# Varying an antibody Fv against an FkbP-type isomerase

The target was a bacterial FkbP-type 22 kDa peptidyl-prolyl cis-trans isomerase.

Target sequence: MTTPTFDTIEAQASYGIGLQVGQQLSESGLEGLLPEALVAGIADALEGKHPAVPVDVVHRALREIHERADAVRRQRFQTMAAEGVKYLEEKRQKRRCK

Starting Fv, numbered sequentially along each chain: VH: QVQLQQSGPRLVRPSQTLSLTCAISGDSISIALAEWSWIRQSPSRGLEWLGRTLYFVKWNNKYAVSVESRITVNPDTSRNQFTLQLNSVTPEDTALYYCAREEYDDDTGELLFYWGQGTLVTVSS VL: QSALTQPASVSGSPGQSITISCTGTSSDVGRYKYIHWYQQHPDKAPKVLLYEDSKRPSGVSSRFSGSKSGNTASLTISGLQAEDQADYHCQSTGTLSRSVFGGGTKLTVL

Co-folded model of the target and the binder:
């Protein structure tokens, strides 16, 4: 029998905060985020620990995943625009049928 | 080479809005994670960080608590510049205003700093 | 909010070493906060001397060094020269944090 619970106010609030952060990240378009690394970063920050990854390395990594997400957004926009043009042409053809 | 060129009025009346522009050459304002800041300097308060904008997923702003109700920092990607707007100014806002950029160099990992030339703004009747 | 405290002035003779302090609270000078140091000559914009407590940009003399202990960061200038006469500023900053400057220190070379 497994009963994973968050049964204190502190645990329940912390879990709720985690859900909000996760929802915001899922909407960001950033791909490949690892929950274990996210939790470690949050824990280190809360405890004031020395960063496990040098700041310049973190900065470069963030720029890389941002650029990947930005490229995906540009590709999706181009595809949606092409689909919109195709839809309008199909509607015009149907309207002009005698 | 990155350069920051400031422009804007040198005299503003109390209660009006102070607007300054920082135009960037040699690089794009849209480089992710570069910090684009406004800093001011006066004899009575020394250097004072006012706020910054940066692009990560979207444009993100952070402002000093002392001015956060009156300040806006806006990027303008089409003109490759960013602006400061400070509302409801008083003579206490008289200062030399700087724009600045901070960003890590991809090759060396060095944090690079760039400052504009400074604009002295006087707030008086 | 916390202010960073620097001595208003320091002085030294050519060839000596001097140290300028920058003291804040644990939230301003603590582990996830790092200190930048700037030199400013009259009528010029500040120039970075050290970033992230002790890192020296390319082109800055090794006579400038930095350290941090507890809630105090220190800028040390060894082999003091006449051209070092300037104002020196510390700045506390961190990832995605607000920033704050110290009050500044005027260095006089005797």
């Amino acid at each position: 029998m497994t009963t994973p619970t968050f049964d204190t106010i502190e645990a329940q609030a912390s879990y709720g905060i985690g859900l909000q952060v996760g929802q915001q990240l899922s909407e960001s378009g950033l791909e490949g985020l690892l929950p274990e690394a996210l939790v470690a970063g949050i824990a280190d920050a809360l405890e004031g620990k020395h960063p496990a990854v040098p700041v310049d390395v973190v900065h470069r990594a963030l720029r890389e995943i941002h650029e990947r997400a930005d490229a995906v957004r540009r590709q999706r926009f181009q595809t949606m625009a092409a689909e919109g043009v195709k839809y309008l042409e199909e509607k015009r053809q149907k309207r002009r049928c005698k | 080479q990155v350069q920051l060129q400031q422009s804007g009025p040198r005299l503003v009346r109390p209660s009006q809005t102070l607007s300054l522009t920082c135009a960037i050459s040699g690089d794009s304002i849209s480089i992710a994670l570069a910090e684009w800041s406004w800093i001011r300097q006066s004899p009575s308060r020394g250097l004072e960080w006012l706020g910054r904008t940066l692009y990560f997923v979207k444009w993100n702003n952070k402002y000093a608590v002392s001015v956060e109700s009156r300040i806006t920092v806006n990027p303008d990607t089409s003109r490759n510049q960013f602006t400061l707007q400070l509302n409801s100014v008083t003579p206490e806002d008289t200062a030399l205003y700087y724009c600045a950029r901070e960003e890590y160099d991809d090759d060396t990992g060095e944090l690079l700093f760039y400052w504009g030339q400074g604009t002295l703004v006087t707030v008086s009747s | 909010q916390s202010a960073l405290t620097q001595p208003a002035s320091v002085s030294g003779s050519p060839g000596q070493s001097i140290t300028i302090s920058c003291t804040g609270t644990s939230s301003d000078v603590g582990r996830y906060k790092y200190i930048h140091w700037y030199q400013q000559h009259p009528d010029k914009a500040p120039k970075v001397l050290l970033y992230e407590d002790s890192k020296r940009p390319s082109g800055v003399s090794s006579r400038f060094s930095g350290s941090k202990s507890g809630n105090t960061a220190s800028l040390t200038i060894s082999g003091l020269q006449a051209e070092d006469q300037a104002d020196y500023h510390c700045q506390s900053t961190g990832t995605l944090s607000r920033s704050v400057f110290g009050g500044g220190t005027k260095l006089t070379v005797l």

All structures and outcomes here are computed predictions rather than laboratory measurements.

## 1. VH Tyr104Gly

VH Tyr104, in CDR-H3, lay against the target's helical residues Val55, Asp56 and His59. With glycine there, the predicted hold on the target loosened, so the starting design remained the template, the best design so far. No reliable pose emerged, but removing the ring probably cost a broad packing surface.

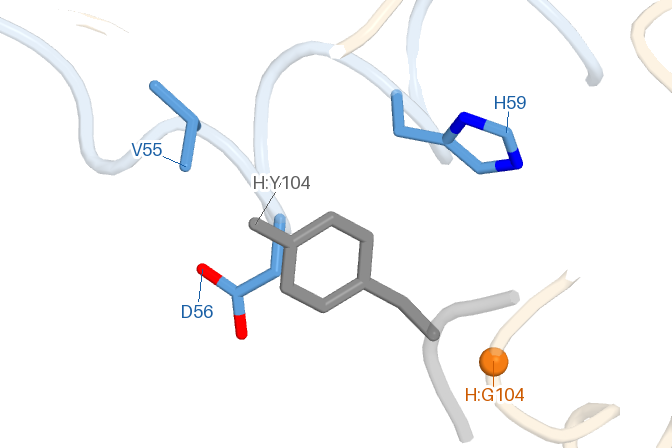
VH Tyr104Gly near target Val55, Asp56 and His59, with the old side chain gray, the new orange and target residues blue. Only one of the repeated predictions is pictured each time, with dashes for its possible hydrogen bonds; the text goes by what most predictions agree on, which may be fewer bonds.

## 2. VH Leu33Met

In CDR-H1, VH Leu33 touched target His59, Leu62 and Arg63, with a backbone hydrogen bond to His59. The methionine variant's predicted binding was judged better, and it became the template. Methionine kept only the His59 and Leu62 packing, while VH Ala32 gained contact with target Arg63. A flexible, unbranched side chain may fit this helix more comfortably.

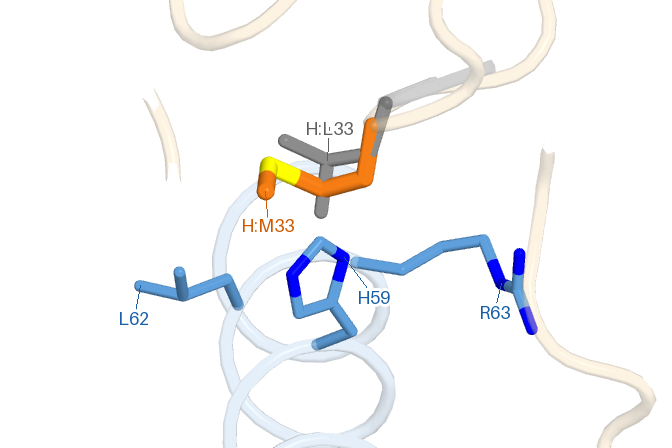
VH Leu33Met near target His59, Leu62 and Arg63.

## 3. VH Tyr104Phe

This mutation took the hydroxyl off the ring covering target Val55, Asp56 and His59. The computed comparison came out even, and the template stayed. Phenylalanine touched the same residues, suggesting that the ring mattered more than its hydroxyl.

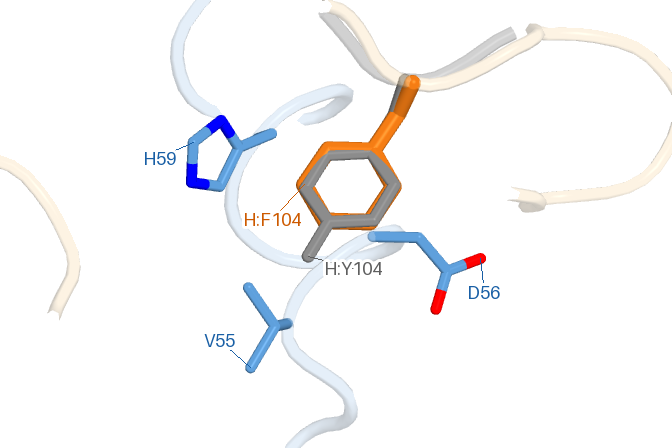
VH Tyr104Phe beside target Val55, Asp56 and His59.

## 4. VH Met33Gly and VH Glu103Asp

VH Met33 rested on target His59 and Leu62, while VH Glu103, in CDR-H3, formed a salt bridge with target Arg63. With both shortened, predicted recognition was far poorer than in the template. The variant could not be placed with confidence. Lost packing, an acid with less reach, or both could have been responsible.

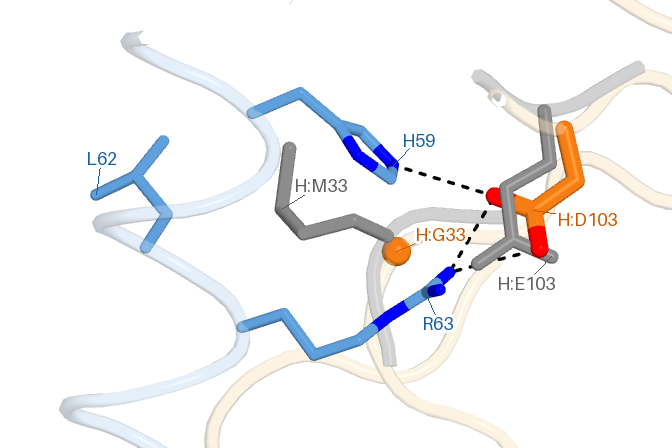
VH Met33Gly and VH Glu103Asp near target His59, Leu62 and Arg63.

## 5. VL Arg31Gln

VL Arg31, in CDR-L1, leaned on Gly48 in a target loop. After the change to glutamine, the binder was predicted to hold on about as tightly, and arginine stayed. Glutamine only grazed the loop, but VL Tyr32 picked up target Ala45, perhaps compensating.

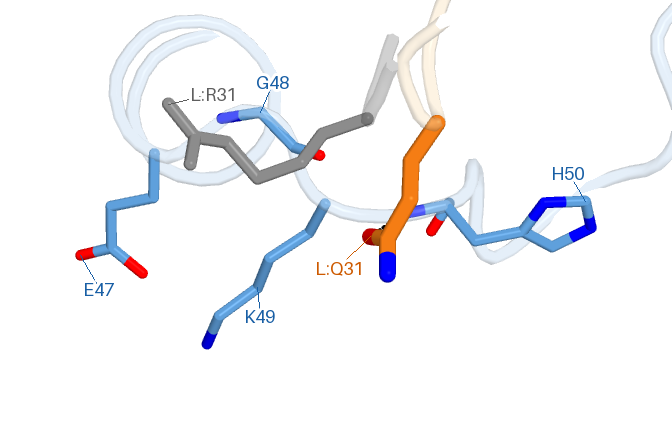
VL Arg31Gln beside target Glu47, Gly48, Lys49 and His50.

## 6. VL Leu96Phe

VL Leu96, in CDR-L3, had no consistent contact with the target. With phenylalanine present, the modelled grip tightened, and the mutation joined the template. The ring reached target Leu62, and neighboring VL Thr95 gained a hydrogen bond to target His59. The larger side chain probably bridged a gap to this hydrophobic spot.

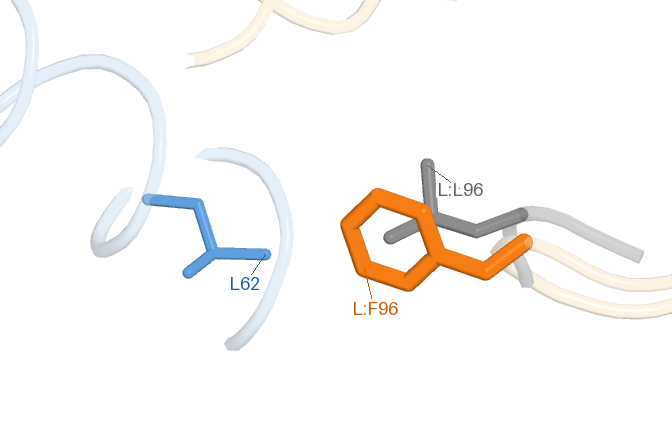
VL Leu96Phe with target Leu62.

## 7. VL Gly30Arg

VL Gly30, in CDR-L1, only brushed target His50. The arginine variant was judged better in predicted binding and was carried forward. Arginine itself scarcely met target Gly48 and His50, but His50 gained a backbone hydrogen bond with VL Lys33 and packing from VL Tyr34. The benefit may have been indirect, through how CDR-L1 settled.

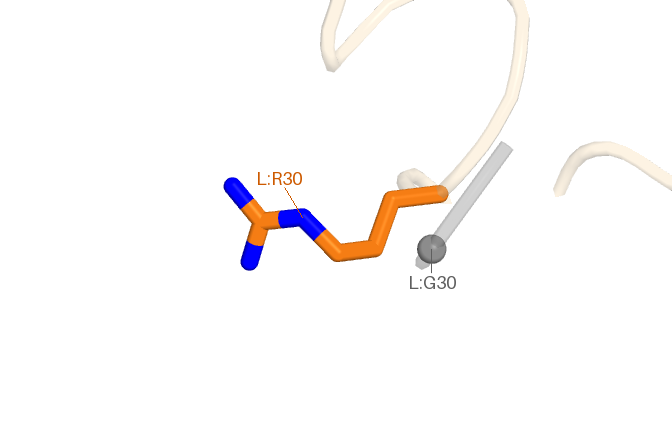
VL Gly30Arg, with no target residue close enough to draw.

## 8. VH Phe56Met

VH Phe56, in CDR-H2, sat among target Leu30, Leu62 and His66. Methionine came out equivalent in the prediction and was not kept. It retained only Leu62, and VH Val57 traded target Ser28 and Leu30 for Gln24. Gains elsewhere, including a backbone hydrogen bond between VL Arg30 and target His50, may have offset the losses.

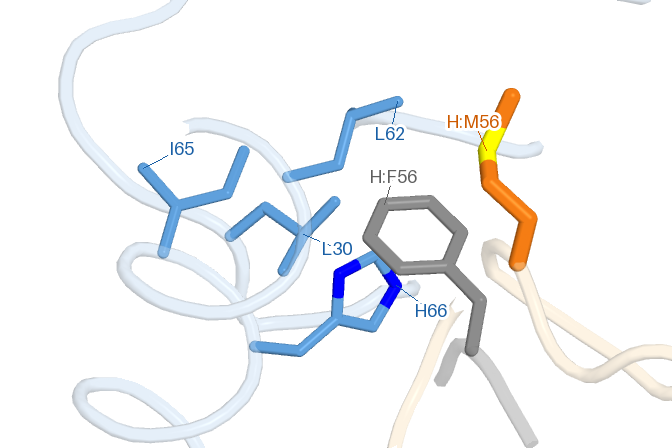
VH Phe56Met among target Leu30, Leu62, Ile65 and His66.

## 9. VH Met33Glu

In the current template, VH Met33 contacted target His59, Leu62 and Arg63. In the glutamate variant, computed recognition was far poorer, with no dependable pose. Despite the nearby arginine, burying a charge against Leu62 was probably costly.

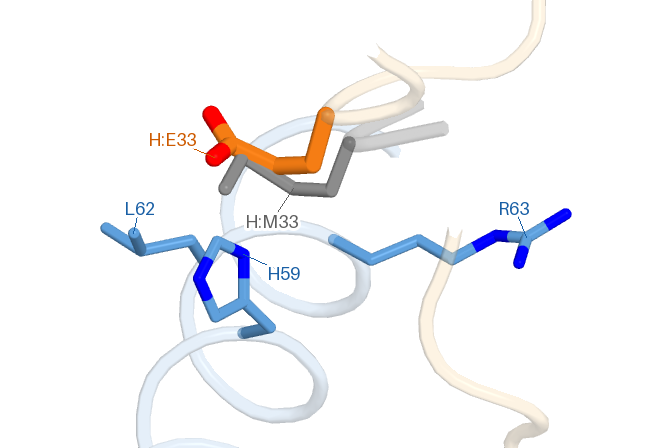
VH Met33Glu near target His59, Leu62 and Arg63.

## 10. VH Tyr55Phe

VH Tyr55, in CDR-H2, lay against target His66. Without the hydroxyl, the binder was expected to hold on about as tightly, leaving the template unchanged. Phenylalanine preserved the His66 contact, so the hydroxyl appeared dispensable.

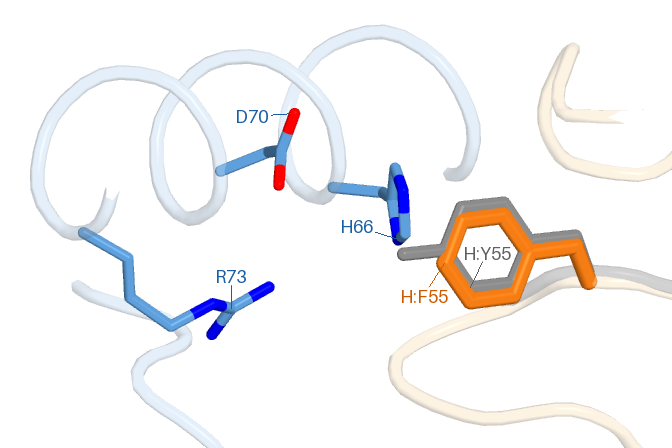
VH Tyr55Phe beside target His66, Asp70 and Arg73.

## 11. VH Val57Gln and VL Arg31Val

VH Val57, in CDR-H2, touched target Ser28 and Leu30 and made a backbone hydrogen bond to His66. VL Arg31 touched target Gly48 and hydrogen-bonded to the Leu46 backbone. With both mutations present, the predicted hold loosened sharply.

Glutamine kept Leu30 and His66 and bonded to the Ser28 backbone. Valine merely skimmed target Ala45, and VL Lys33 lost its bond to target His50. Weaker anchoring on the target loop is plausible, although neither mutation was tested alone.

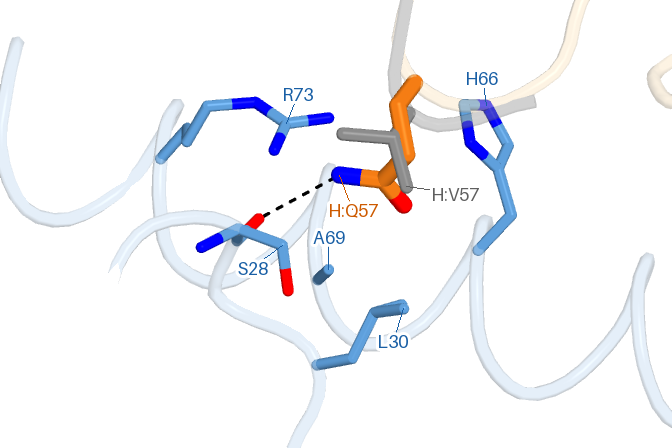
VH Val57Gln near target Ser28, Leu30 and His66.

## 12. VH Gly109Asp

VH Gly109, in CDR-H3, made only glancing contact with target Asp56. Set against the template, the aspartate variant's predicted binding was judged far worse. Aspartate formed a salt bridge with target Arg60, and VL Lys55 another with target Asp56, but VH Tyr104 lost its packing against target Val55, as did VH Asp106 against Arg60. Accommodating a side chain here may have distorted CDR-H3.

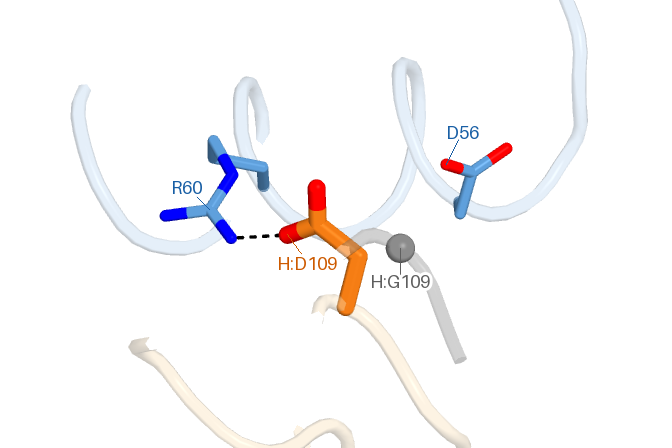
VH Gly109Asp with target Asp56 and Arg60.

## 13. VH Phe56Trp and VH Gly109Lys

This variant enlarged the ring touching target Leu30, Leu62 and His66 and replaced the glycine near target Asp56. Its computed binding ranked below the template's. Tryptophan kept those contacts and added a hydrogen bond to the Leu62 backbone, while lysine brought a positive charge close to target Arg60. Repulsion or loop distortion could explain the decline, but the mutations' effects were not separated.

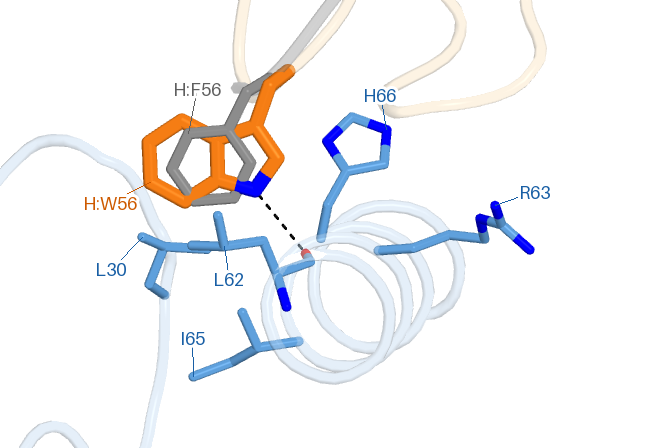
VH Phe56Trp among target Leu30, Leu62 and His66.

## 14. VH Ala32Gln

VH Ala32, in CDR-H1, touched target Arg63 and His66, with a backbone hydrogen bond to Arg63. With glutamine, predicted recognition equalled the template's, so alanine stayed. Glutamine added a hydrogen bond to His66, possibly cancelled out by VL Glu52 losing target Val55 and VL Phe96 losing target Leu62.

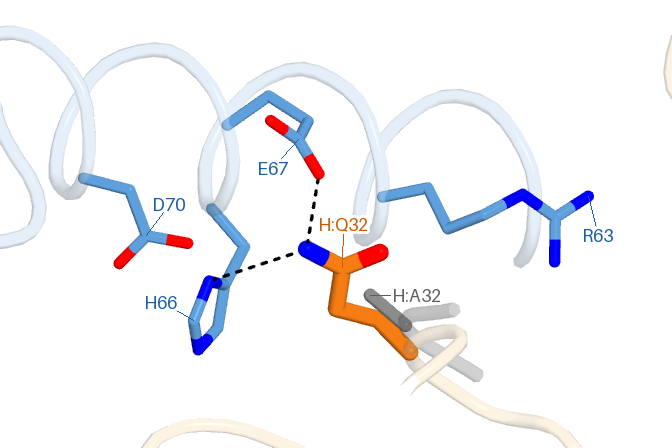
VH Ala32Gln near target Arg63, His66, Glu67 and Asp70.

## 15. VH Tyr104His and VL Tyr32Ser

VH Tyr104 covered target Val55, Asp56 and His59, while VL Tyr32, in CDR-L1, held target Gly48 through packing and a hydrogen bond between backbones. After both mutations, the binder was predicted to hold on more loosely than the template. Histidine kept the packing and hydrogen-bonded to His59, but lacked tyrosine's backbone bond to target Arg63. Serine let go of Gly48. Either loss could have contributed.

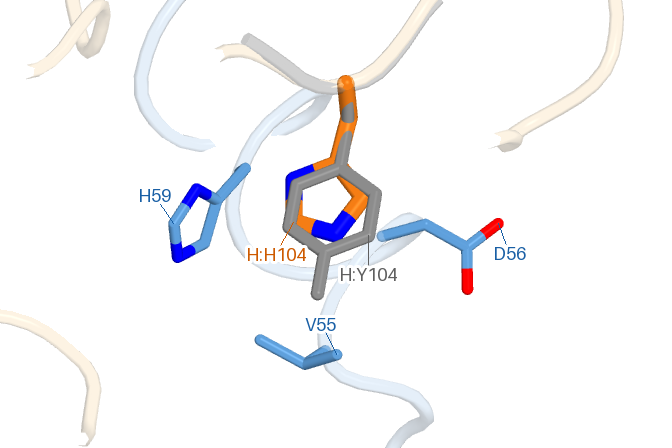
VH Tyr104His beside target Val55, Asp56 and His59.

## 16. VH Val57Tyr

VH Val57 sat against target Ser28 and Leu30, with its backbone bond to His66. With tyrosine present, the modelled hold was essentially unchanged, and valine stayed. All those contacts survived, suggesting room for a ring but little reward for one.

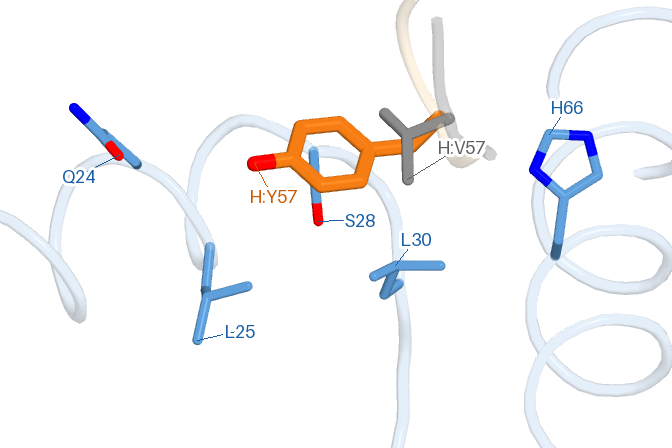
VH Val57Tyr near target Ser28, Leu30 and His66.

## 17. VH Ile31Thr and VL Thr95Leu

VH Ile31, in CDR-H1, hardly reached target Arg63, while VL Thr95, in CDR-L3, touched and hydrogen-bonded to target His59. The variant's predicted binding was judged better, and both mutations entered the template. VH Thr31 remained peripheral, and VL Leu95 packed against His59 without the hydrogen bond. The contacts did not explain the gain or show which mutation supplied it.

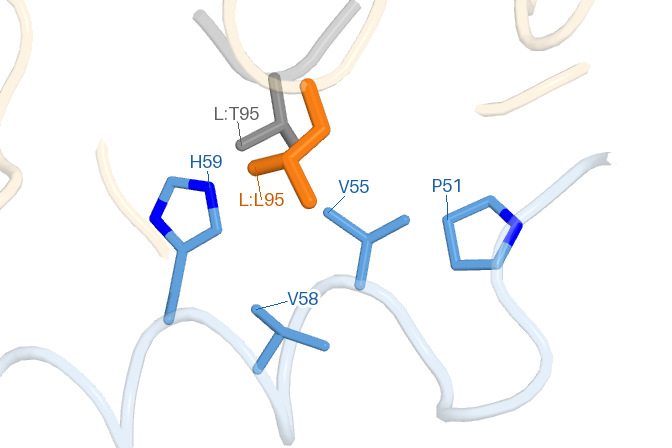
VL Thr95Leu near target Pro51, Val55, Val58 and His59.

## 18. VH Tyr55Arg

This mutation replaced the ring resting on target His66 with a long, positive side chain. The computed result was a tie, and tyrosine stayed. Arginine kept His66 and added a salt bridge to target Asp70, which perhaps only repaid the cost of taking both charges away from water.

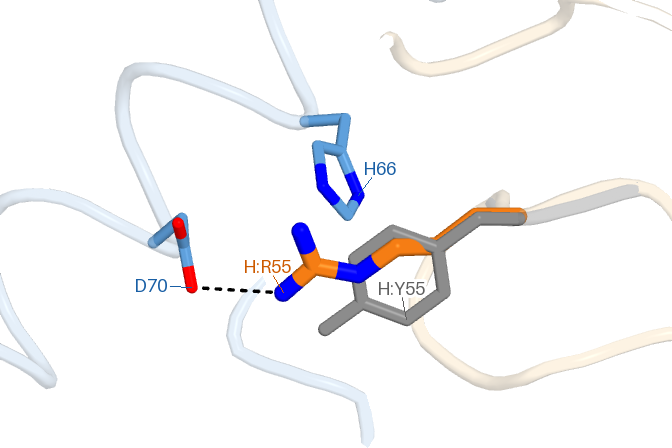
VH Tyr55Arg with target His66 and Asp70.

## The final design

The best design carried VH Ile31Thr and Leu33Met with VL Gly30Arg, Thr95Leu and Leu96Phe. Its predicted binding was far better than the starting design's, and its interface was modelled with confidence.

Final sequence: VH: QVQLQQSGPRLVRPSQTLSLTCAISGDSISTAMAEWSWIRQSPSRGLEWLGRTLYFVKWNNKYAVSVESRITVNPDTSRNQFTLQLNSVTPEDTALYYCAREEYDDDTGELLFYWGQGTLVTVSS VL: QSALTQPASVSGSPGQSITISCTGTSSDVRRYKYIHWYQQHPDKAPKVLLYEDSKRPSGVSSRFSGSKSGNTASLTISGLQAEDQADYHCQSTGLFSRSVFGGGTKLTVL

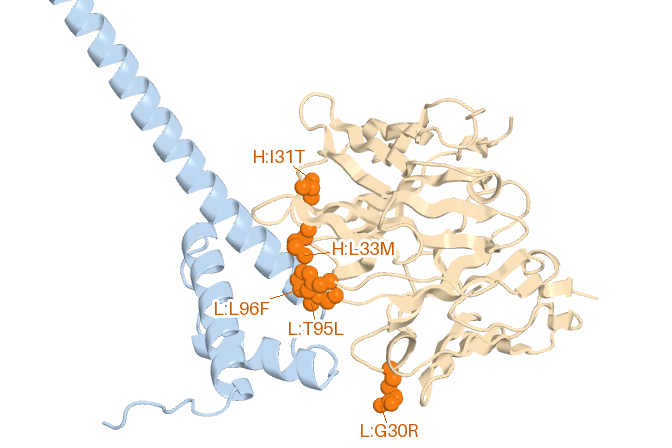
The final complex, with the target pale blue, the binder pale orange and side chains that differ from the start as orange spheres.

## What this target wants from a binder

The predictions favored hydrophobic packing along the target helix from Val55 to His66: methionine at VH 33, tyrosine or phenylalanine at VH 104, and phenylalanine at VL 96. Leucine at VL 95 also fitted, though it was tested only alongside VH Thr31. Acidic VH Glu103 and Asp106 paired with target Arg63, while VH 55 to 57 tolerated several side chains with substantial nonpolar surface.

Around the target's Gly48 and His50, the predictions favored arginine at VL 30, with VL Arg31, Tyr32 and Lys33 supplying hydrogen bonds involving the backbone.

They argued against an acid at VH 33, removing the ring at VH 104, and replacing VH Gly109 with aspartate or possibly lysine. An extra salt bridge or hydrogen bond did not guarantee better predicted binding, particularly when existing packing was lost.